# Redesigning an antibody Fv against a heme oxygenase

The target was a bacterial mycobilin-producing heme oxygenase.

Target sequence: MIVVHTRLPIKEEFQEQFLKHLQKRSHDELSAMEGFEGISILKPLTVPHMLPNNTFVIETKWKDLESFLGYTRSEAFKKSHENLPPQEWFAGAASVEVFEA

Starting heavy and light chains, each numbered sequentially: VH: DVQLQESGPSLVKPSQTLSLTCSVTGDSVSRGTWSWIRKFPGNRLEYMGFVNDFGLSYYNPSLKSRISITRDTSKNQYYLDLNSVTTEDTATYYCANDFLDYWGQGTLVTVSA VL: DIVLTQSPATLSVTPGNSVSLSCRASQSVKKDLHWYQQKSHESPRLLIKYASELESGIPSRFSGSGSGTDFTLSINSVETEDFGMYFCQQAKFLPDTFGGGTKLEIK

In silico complex, binder last:
């Protein structure tokens, strides 16, 4: 199983608005992709005595790497990346990490 | 208004590496998926692979350890390297965008001793 | 890999007549089936995407139908510019695969 983390650093003043943006999105097209196994939205939590955390993580799960790669070239992927929030909301560059589980 | 253009050698000797460049104008290779396709004599088309938004590549299992597809976003180019070529790799090579709606003109590569 | 079988291999037609080209998939690709035209010394040209969606700039005499395993490209009133090779392509499963092509030629 492949787990993909899309990391989205968001300025504190925009985090609640960004969360609402993420929660309004439909996952119907993503759920229809071959090998798709699940999605979770992880909201940053600042814990006392830990470093501040401003990064949302969209976690997607896939049967294998090939399934994820197929998604990255799909219309579903293109559509999900056309409605990005204003660039001014971001505290840093987005990044992607891929894990085996 | 996307335009793609292949460049590289037209003749490669067996066992060498075939290296091709696709130059893209009208769009950025840092976004989207960028593909290589080849057409053999006899009109058979083969999808070779792609490099995506994240710089991650997919390769057709038929080409497994012989193929590499990479990109250079500063030059707005992406590349095909095919190692250990044989005469069976003689084909017209095309670069294309993610939905294969824009194709380069194609470049014939002949593998011959 | 998904095998796409195109028939006939060659189709001879008098301009003005209508034709249908067949593409059959070895397993369901739902609607993720696309049609290309390739004339001599040219690159492939996308005609139909997602089985039935006409690509911008393609004449309306071209149409596509089908879903799952059986797909058809139709050309109403073939024109002299339509002669050439036609390929189907599936993109539901990696690697993408192409059919062997149908040559449309003048009768």

All structures and binding changes described here were computed predictions, not laboratory measurements.

## Design 1: heavy Phe50Tyr, heavy Leu56Phe, light Leu94Tyr

The predicted binding outlook for heavy Phe50Tyr and Leu56Phe with light Leu94Tyr was strongly negative. Heavy Phe50 had rested against target Leu69 and Arg73, light Leu94 had met target Glu66 and Arg73, and heavy Leu56 had only grazed the surface. The variant had no reliable placement, perhaps because larger side chains crowded this helix. The starting design remained the parent sequence.

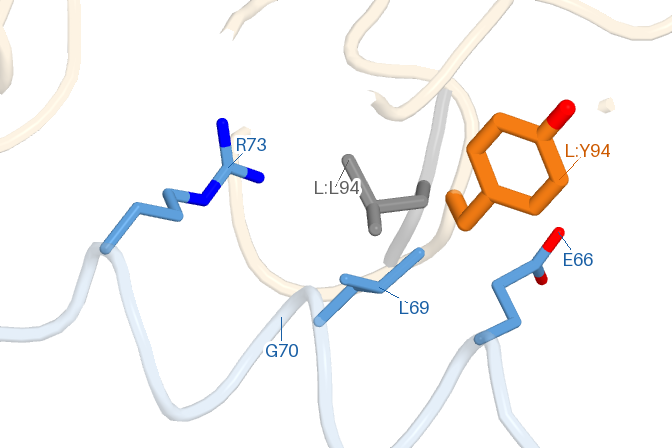
Light Leu94Tyr overlaid on the earlier pose near target Glu66, Leu69 and Arg73, with the old side chain gray, the new one orange and target residues blue. The close-ups each come from a single predicted structure, whose polar contacts are dashed; the discussion ignores those that don't recur across predictions.

## Design 2: heavy Thr33Ala, heavy Phe54Tyr

With heavy Thr33Ala and Phe54Tyr in the binder, predicted affinity rose. Ala33 still touched target Arg73, and Tyr54 kept the ring's packing against target Phe68, Thr72, Phe77 and Val96. Light Tyr50 gained a hydrogen bond to target Glu75, which may have helped, though neither replacement could be credited alone. This became the parent sequence.

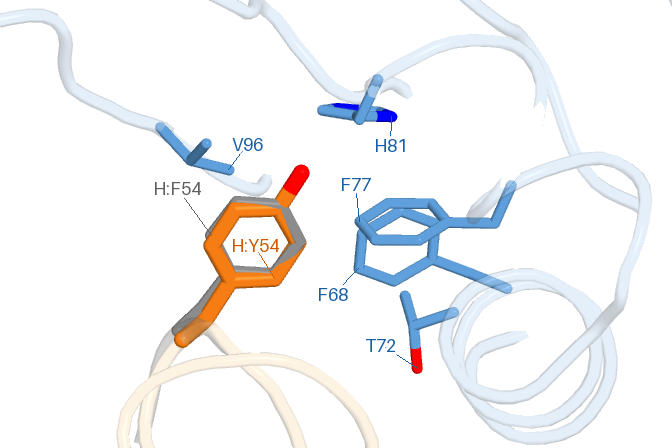
Heavy Phe54Tyr beside target Phe68, Thr72, Phe77 and Val96.

## Design 3: heavy Gly32Asn, heavy Asp98Ser, light Lys92Arg

In the model, heavy Gly32Asn and Asp98Ser with light Lys92Arg appeared to boost binding. Light Lys92 had only brushed target Glu34, whereas arginine formed a salt bridge with it and hydrogen-bonded to the target Ala32 backbone. Its broad guanidinium group plausibly suited this double role. Heavy Ser98 settled against target Arg73, which aspartate had scarcely reached, while heavy position 32 stayed clear of the target. Light Tyr50 lost its packing on target Glu75. All three replacements entered the parent sequence.

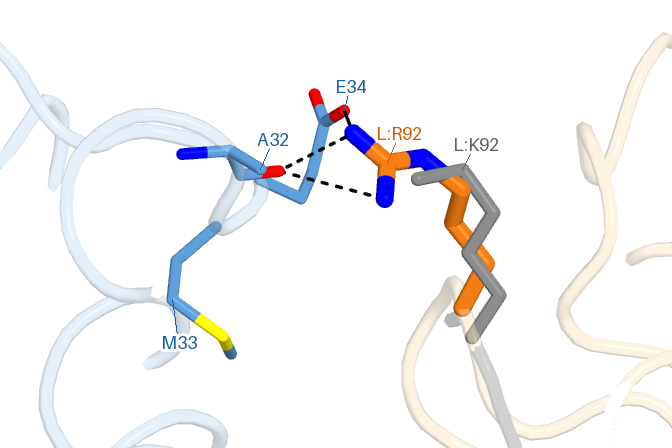
Light Lys92Arg beside target Ala32, Met33 and Glu34.

## Design 4: heavy Asn52Tyr, heavy Ser98Val, light Arg92His

Much weaker binding was computed for heavy Asn52Tyr and Ser98Val with light Arg92His, and no dependable complex emerged. The changes removed the heavy Asn52 amide that hydrogen-bonded to target Thr72, put a branched side chain beside target Arg73, and took away the arginine paired with target Glu34. Any of these could have mattered. The parent sequence stood.

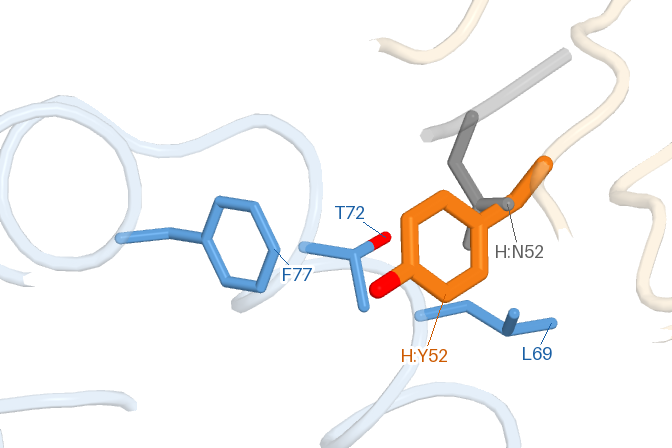
Heavy Asn52Tyr near target Leu69, Thr72 and Phe77.

## Design 5: light Arg92His, light Leu94Tyr

For light Arg92His and Leu94Tyr, the modelled outlook was very unfavorable. The binder's position became uncertain. Histidine, shorter and mostly uncharged, was probably a poor partner for target Glu34, and tyrosine may have been too bulky where leucine had fitted against target Glu66 and Gly70. Neither was kept.

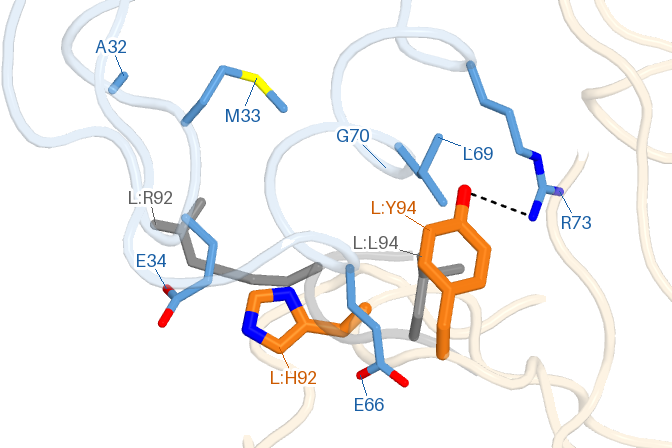
Light Arg92His and Leu94Tyr near target Ala32, Glu34, Glu66 and Gly70.

## Design 6: heavy Asp53Asn, heavy Tyr54Asp, light Arg92Tyr

When heavy Asp53Asn and Tyr54Asp went in with light Arg92Tyr, predicted affinity fell sharply. The binder shifted. Heavy Asn53 stayed against target Phe77, but Asp54 only skimmed target Val96, as might be expected of a short, charged group on a largely hydrophobic patch. Light Tyr92 touched target Glu34 without the salt bridge or the bond to target Ala32. The parent sequence was retained.

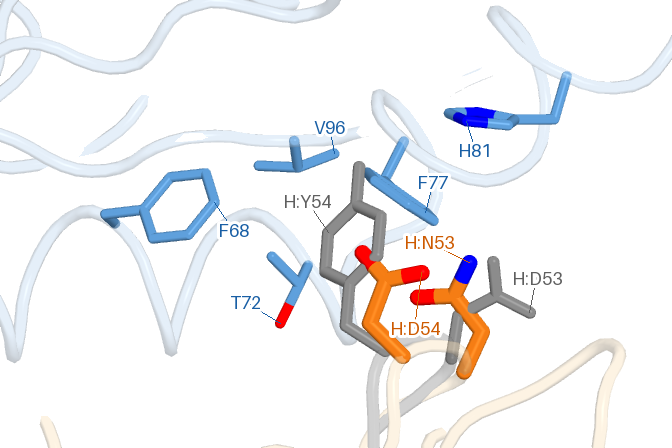
Heavy Tyr54Asp and Asp53Asn near target Phe68, Phe77 and Val96.

## Design 7: heavy Phe50Arg, heavy Asp53Ala

Heavy Phe50Arg and Asp53Ala appeared to compromise predicted binding severely. No convincing arrangement was found. Arginine would have put a positive charge where the ring had met target Leu69 and the already positive Arg73, while alanine shortened the side chain lying against target Phe77. Both were dropped.

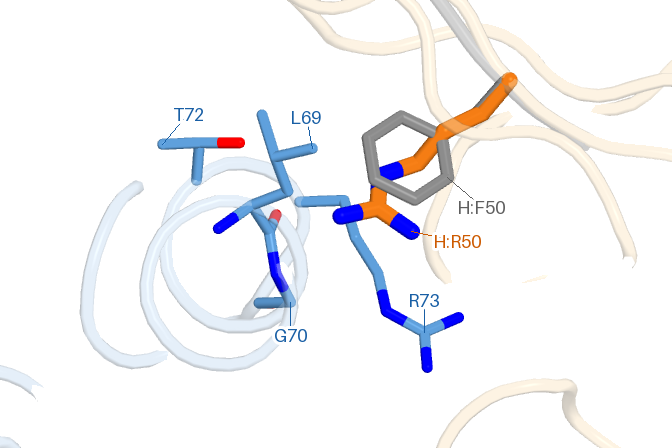
Heavy Phe50Arg overlaid on the earlier pose near target Leu69 and Arg73.

## Design 8: heavy Tyr58Phe, heavy Phe99Gly, light Phe93Lys

Tighter binding was computed for heavy Tyr58Phe and Phe99Gly with light Phe93Lys. Heavy Phe58 kept contact with target Glu66 but left target Leu69, which light Leu94 now reached. Heavy Phe99 had been marginally touching target Glu75, and light Phe93 had lain against target Glu34. Neither successor made a lasting contact, so those rings seemed dispensable, but the contacts did not clearly explain the gain. This became the parent sequence.

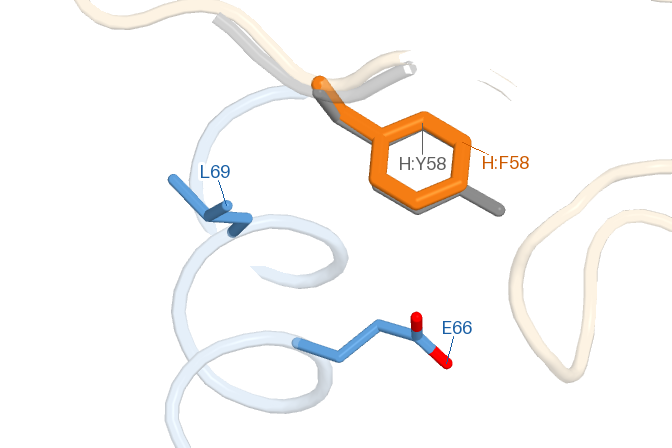
Heavy Tyr58Phe beside target Glu66 and Leu69.

## Design 9: heavy Tyr54Met, heavy Ser57Lys, light Asp96Gly

The computed outlook for heavy Tyr54Met and Ser57Lys with light Asp96Gly was decidedly poor. The complex could not be placed reliably. Glycine removed the carboxylate paired with target Arg73, and flexible methionine replaced the ring against target Thr72, Phe77 and Val96. These seemed likelier causes than losing heavy Ser57, which had only brushed target Leu69. The parent sequence stood.

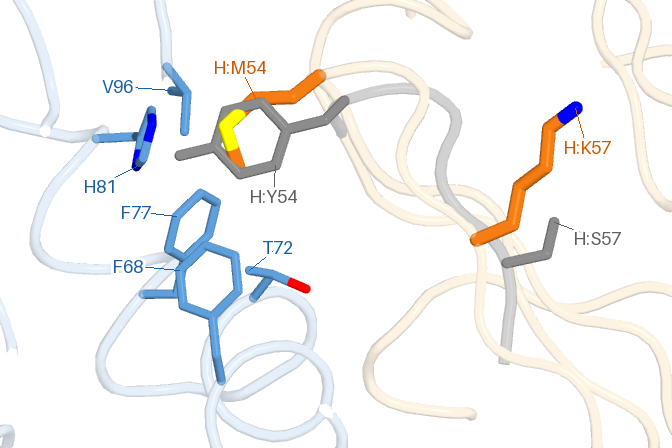
Heavy Tyr54Met and Ser57Lys near target Thr72, Phe77 and Val96.

## Design 10: heavy Ala33His, heavy Phe50Gln, heavy Asp53Trp

With heavy Ala33His, Phe50Gln and Asp53Trp introduced, predicted affinity dropped steeply. The binder took a different pose. His33 left target Arg73 and hydrogen-bonded to target His81 and the Lys78 backbone. Trp53 moved from target Phe77 to Thr6, Leu8, His81, Leu84 and Ala94, and Gln50 held no stable contact. The new interactions apparently did not make up for the old ones, and the design was set aside.

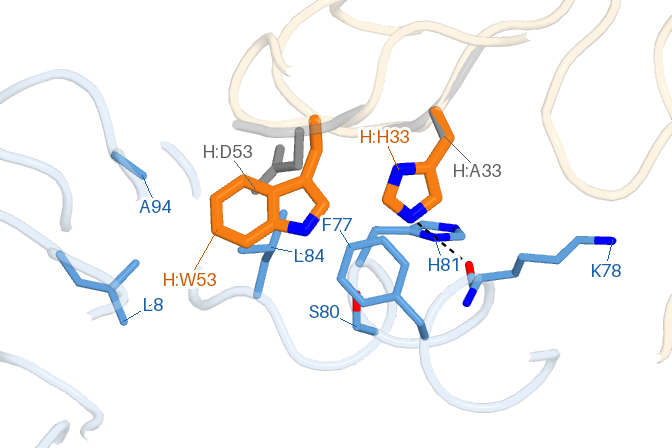
Heavy Asp53Trp and Ala33His near target Leu8, Lys78, His81 and Leu84, with the old binder overlaid on the new pose.

## Design 11: heavy Asn52Tyr, heavy Asp53Asn, light Leu94Phe

In the calculation, heavy Asn52Tyr and Asp53Asn with light Leu94Phe appeared to impair binding greatly. No trustworthy pose resulted. Rings replaced both the small amide bonded to target Thr72 and the leucine nestled among target Glu66, Leu69, Gly70 and Arg73, so crowding was plausible. The effect of removing the heavy-chain charge beside target Phe77 could not be separated. None was kept.

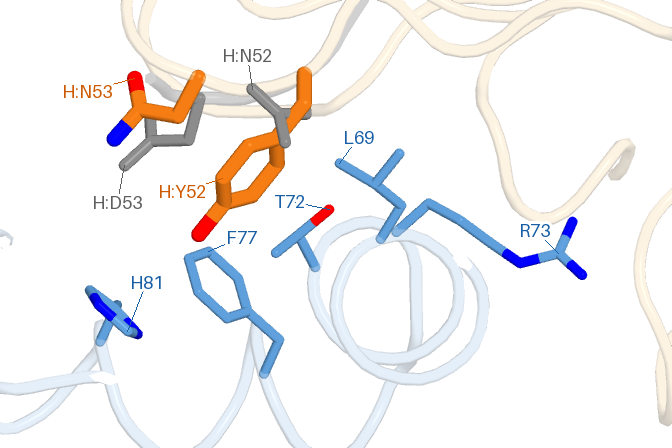
Heavy Asn52Tyr and Asp53Asn overlaid on the earlier pose near target Thr72 and Phe77.

## Design 12: heavy Asp53Glu, light Asp96Asn

Far weaker binding was computed for heavy Asp53Glu with light Asp96Asn. Neutral light Asn96 let go of target Arg73, which instead formed a salt bridge with heavy Glu53, still lying against target Phe77. Light Ala91 and Arg92 lost their hydrogen bonds to target Arg73 and Ala32, respectively. Heavy-chain gains, including a Tyr54 hydrogen bond to target His81, did not compensate. This suggested that it mattered which side held the target's arginine. The parent sequence was retained.

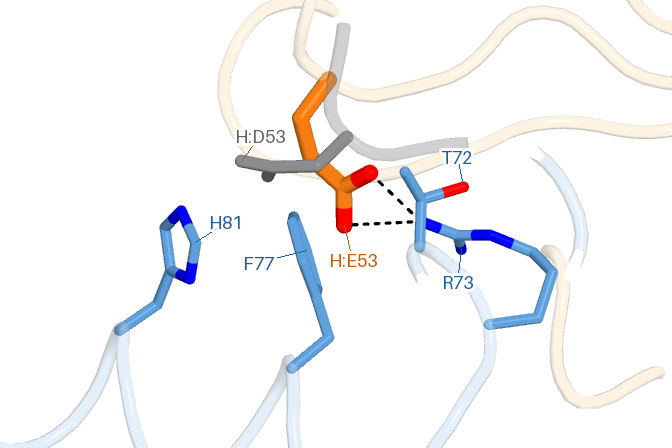
Heavy Asp53Glu beside target Arg73 and Phe77.

## Design 13: heavy Phe50Arg, heavy Tyr54Thr, heavy Ser98Ala

For heavy Phe50Arg, Tyr54Thr and Ser98Ala, the predicted outlook was strongly negative. The model settled on no clear binding mode. Losing the rings against target Leu69 and Phe77 probably removed substantial packing, while target Arg73 stood to gain a positive neighbor and lose the nearby serine hydroxyl. The design was dropped.

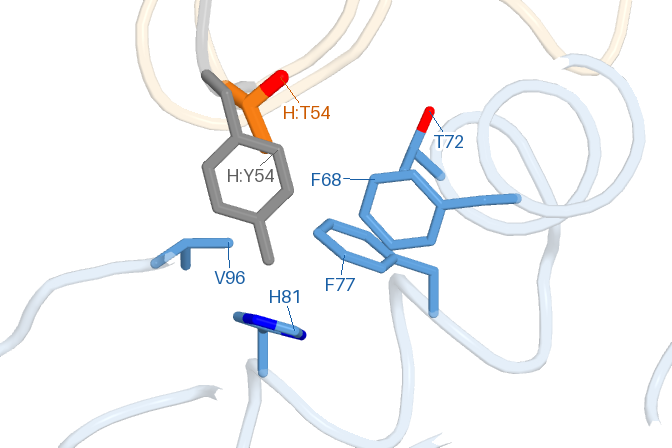
Heavy Tyr54Thr overlaid on the earlier pose near target Thr72, Phe77 and Val96.

## Design 14: heavy Phe50Tyr, light Lys30Tyr, light Ala91Met

When heavy Phe50Tyr was combined with light Lys30Tyr and Ala91Met, predicted affinity fell a long way. Heavy Tyr50 kept the ring's packing and added hydrogen bonds to the backbone of target Leu69 and Gly70. Light Met91 kept its backbone bond to target Arg73 and also pressed against it, while light Tyr30 lost only a faint touch on target Ala32. These contacts did not account for the decline. The parent sequence stood.

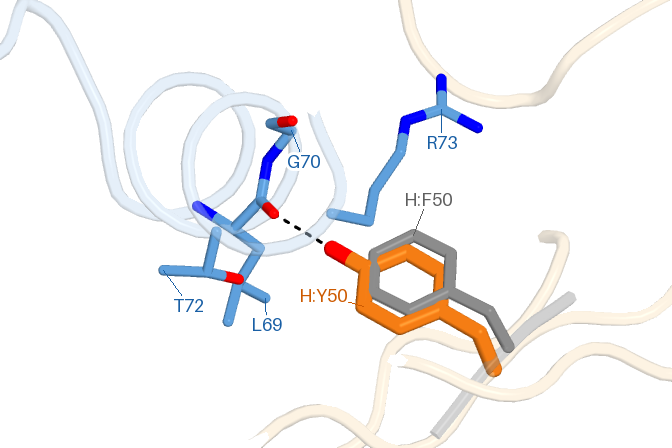
Heavy Phe50Tyr beside target Leu69, Gly70 and Arg73.

## Design 15: light Glu55Met, light Ala91Ser

Light Glu55Met and Ala91Ser appeared roughly neutral for predicted binding. Position 55 had no persistent target contact before or after. Position 91 bonded to target Arg73 through its backbone, which serine supplied as alanine had. With no clear gain, the parent sequence was kept.

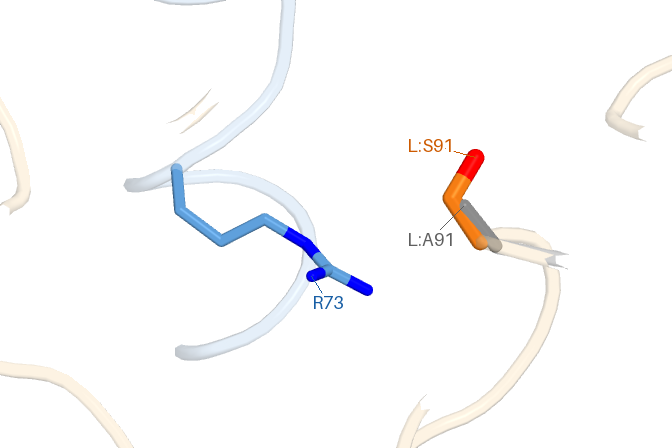
Light Ala91Ser beside target Arg73.

## Design 16: heavy Phe50Gly, light Arg92Met

Much weaker binding was computed for heavy Phe50Gly with light Arg92Met, and the pose was unresolved. Glycine probably left a gap against target Leu69 and Arg73. Methionine was long but could supply neither the charge for target Glu34 nor a hydrogen-bond donor for target Ala32. Neither was carried forward.

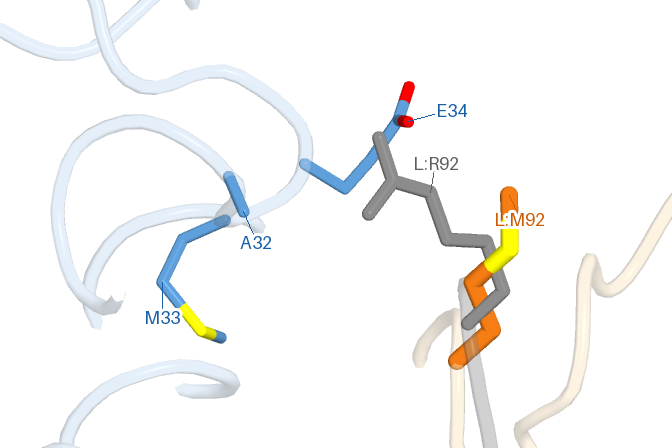
Light Arg92Met near target Ala32, Met33 and Glu34.

## Design 17: heavy Phe50Trp, heavy Leu56Phe, heavy Ser98Gln

The modelled outlook for heavy Phe50Trp, Leu56Phe and Ser98Gln was very poor. No credible placement emerged. Each replacement enlarged a side chain resting on target Leu69 or Arg73, which may have overfilled the space along the helix. The parent sequence was unchanged.

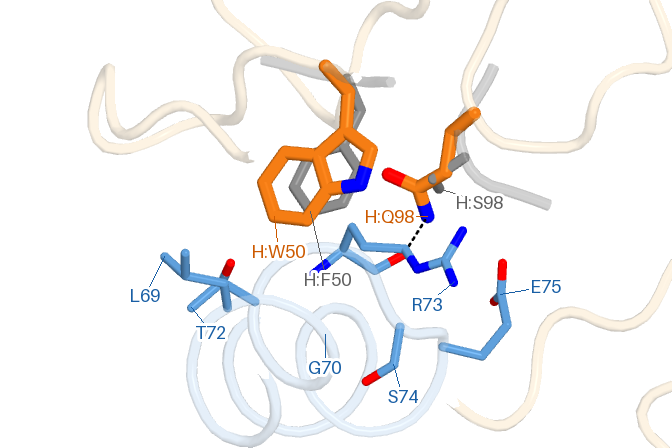
Heavy Phe50Trp and Ser98Gln near target Leu69, Arg73 and Glu75.

## Design 18: heavy Tyr54Trp, light Ala91Gln, light Asp96Tyr

With heavy Tyr54Trp, light Ala91Gln and light Asp96Tyr in place, predicted affinity declined sharply. Heavy Trp54 kept target Phe77 and Val96 but traded Thr72 for His81. Light Gln91 and Tyr96 hydrogen-bonded to target Arg73, yet the salt bridge was gone, and light Lys93 approached the similarly charged target Lys63. Neutral hydrogen bonds may have been poor substitutes for the ion pair. The design was not adopted.

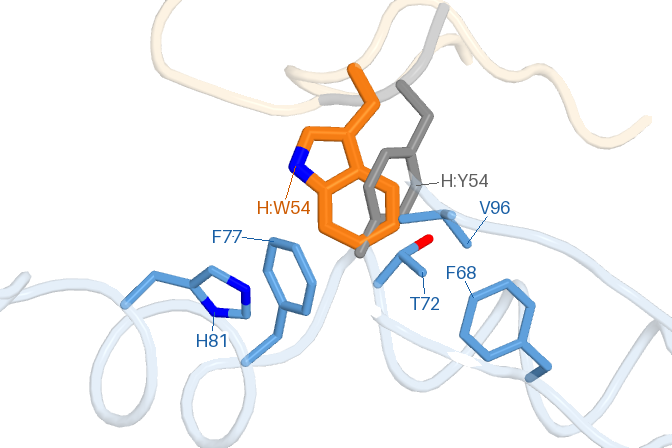
Heavy Tyr54Trp beside target Thr72, Phe77, His81 and Val96.

## The resulting sequence

Design 8 was the best overall, with a confidently modelled interface and much better predicted binding than the start. It carried heavy Gly32Asn, Thr33Ala, Phe54Tyr, Tyr58Phe, Asp98Ser and Phe99Gly, with light Lys92Arg and Phe93Lys.

Final heavy and light chains: VH: DVQLQESGPSLVKPSQTLSLTCSVTGDSVSRNAWSWIRKFPGNRLEYMGFVNDYGLSFYNPSLKSRISITRDTSKNQYYLDLNSVTTEDTATYYCANSGLDYWGQGTLVTVSA VL: DIVLTQSPATLSVTPGNSVSLSCRASQSVKKDLHWYQQKSHESPRLLIKYASELESGIPSRFSGSGSGTDFTLSINSVETEDFGMYFCQQARKLPDTFGGGTKLEIK

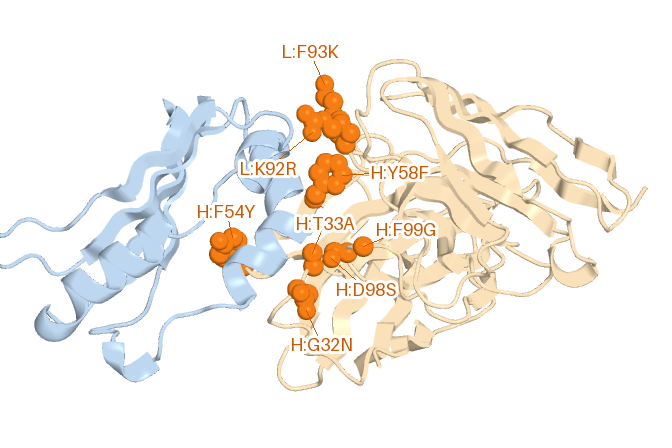
The whole final complex, with the target pale blue, the binder pale orange and side chains differing from the start as orange spheres.

## What the predictions favored for this target

Because replacements were always combined, these preferences were inferences. The predictions favored an interface centered on target Arg73, with a carboxylate at light 96, a backbone hydrogen bond from a small residue at light 91, and compact neighbors such as heavy Ala33 and Ser98. Arginine at light 92 suited target Glu34 and the Ala32 backbone.

Along the target helix, they favored phenylalanine at heavy 50 and leucines at heavy 56 and light 94 around Leu69, with heavy Phe58 against Glu66. The small amide of heavy Asn52 suited target Thr72. Heavy Asp53 lay against target Phe77, and tyrosine or phenylalanine at heavy 54 covered target Phe77 and Val96. Rings at heavy 99 and light 93 seemed unnecessary.

The predictions argued against neutralizing light Asp96 or Arg92, adding bulk around target Leu69, Thr72 and Arg73, or exchanging the heavy 54 ring for a nonaromatic side chain. Every design that altered heavy Phe50 or Asp53 also had far weaker predicted binding, even when it gained new contacts.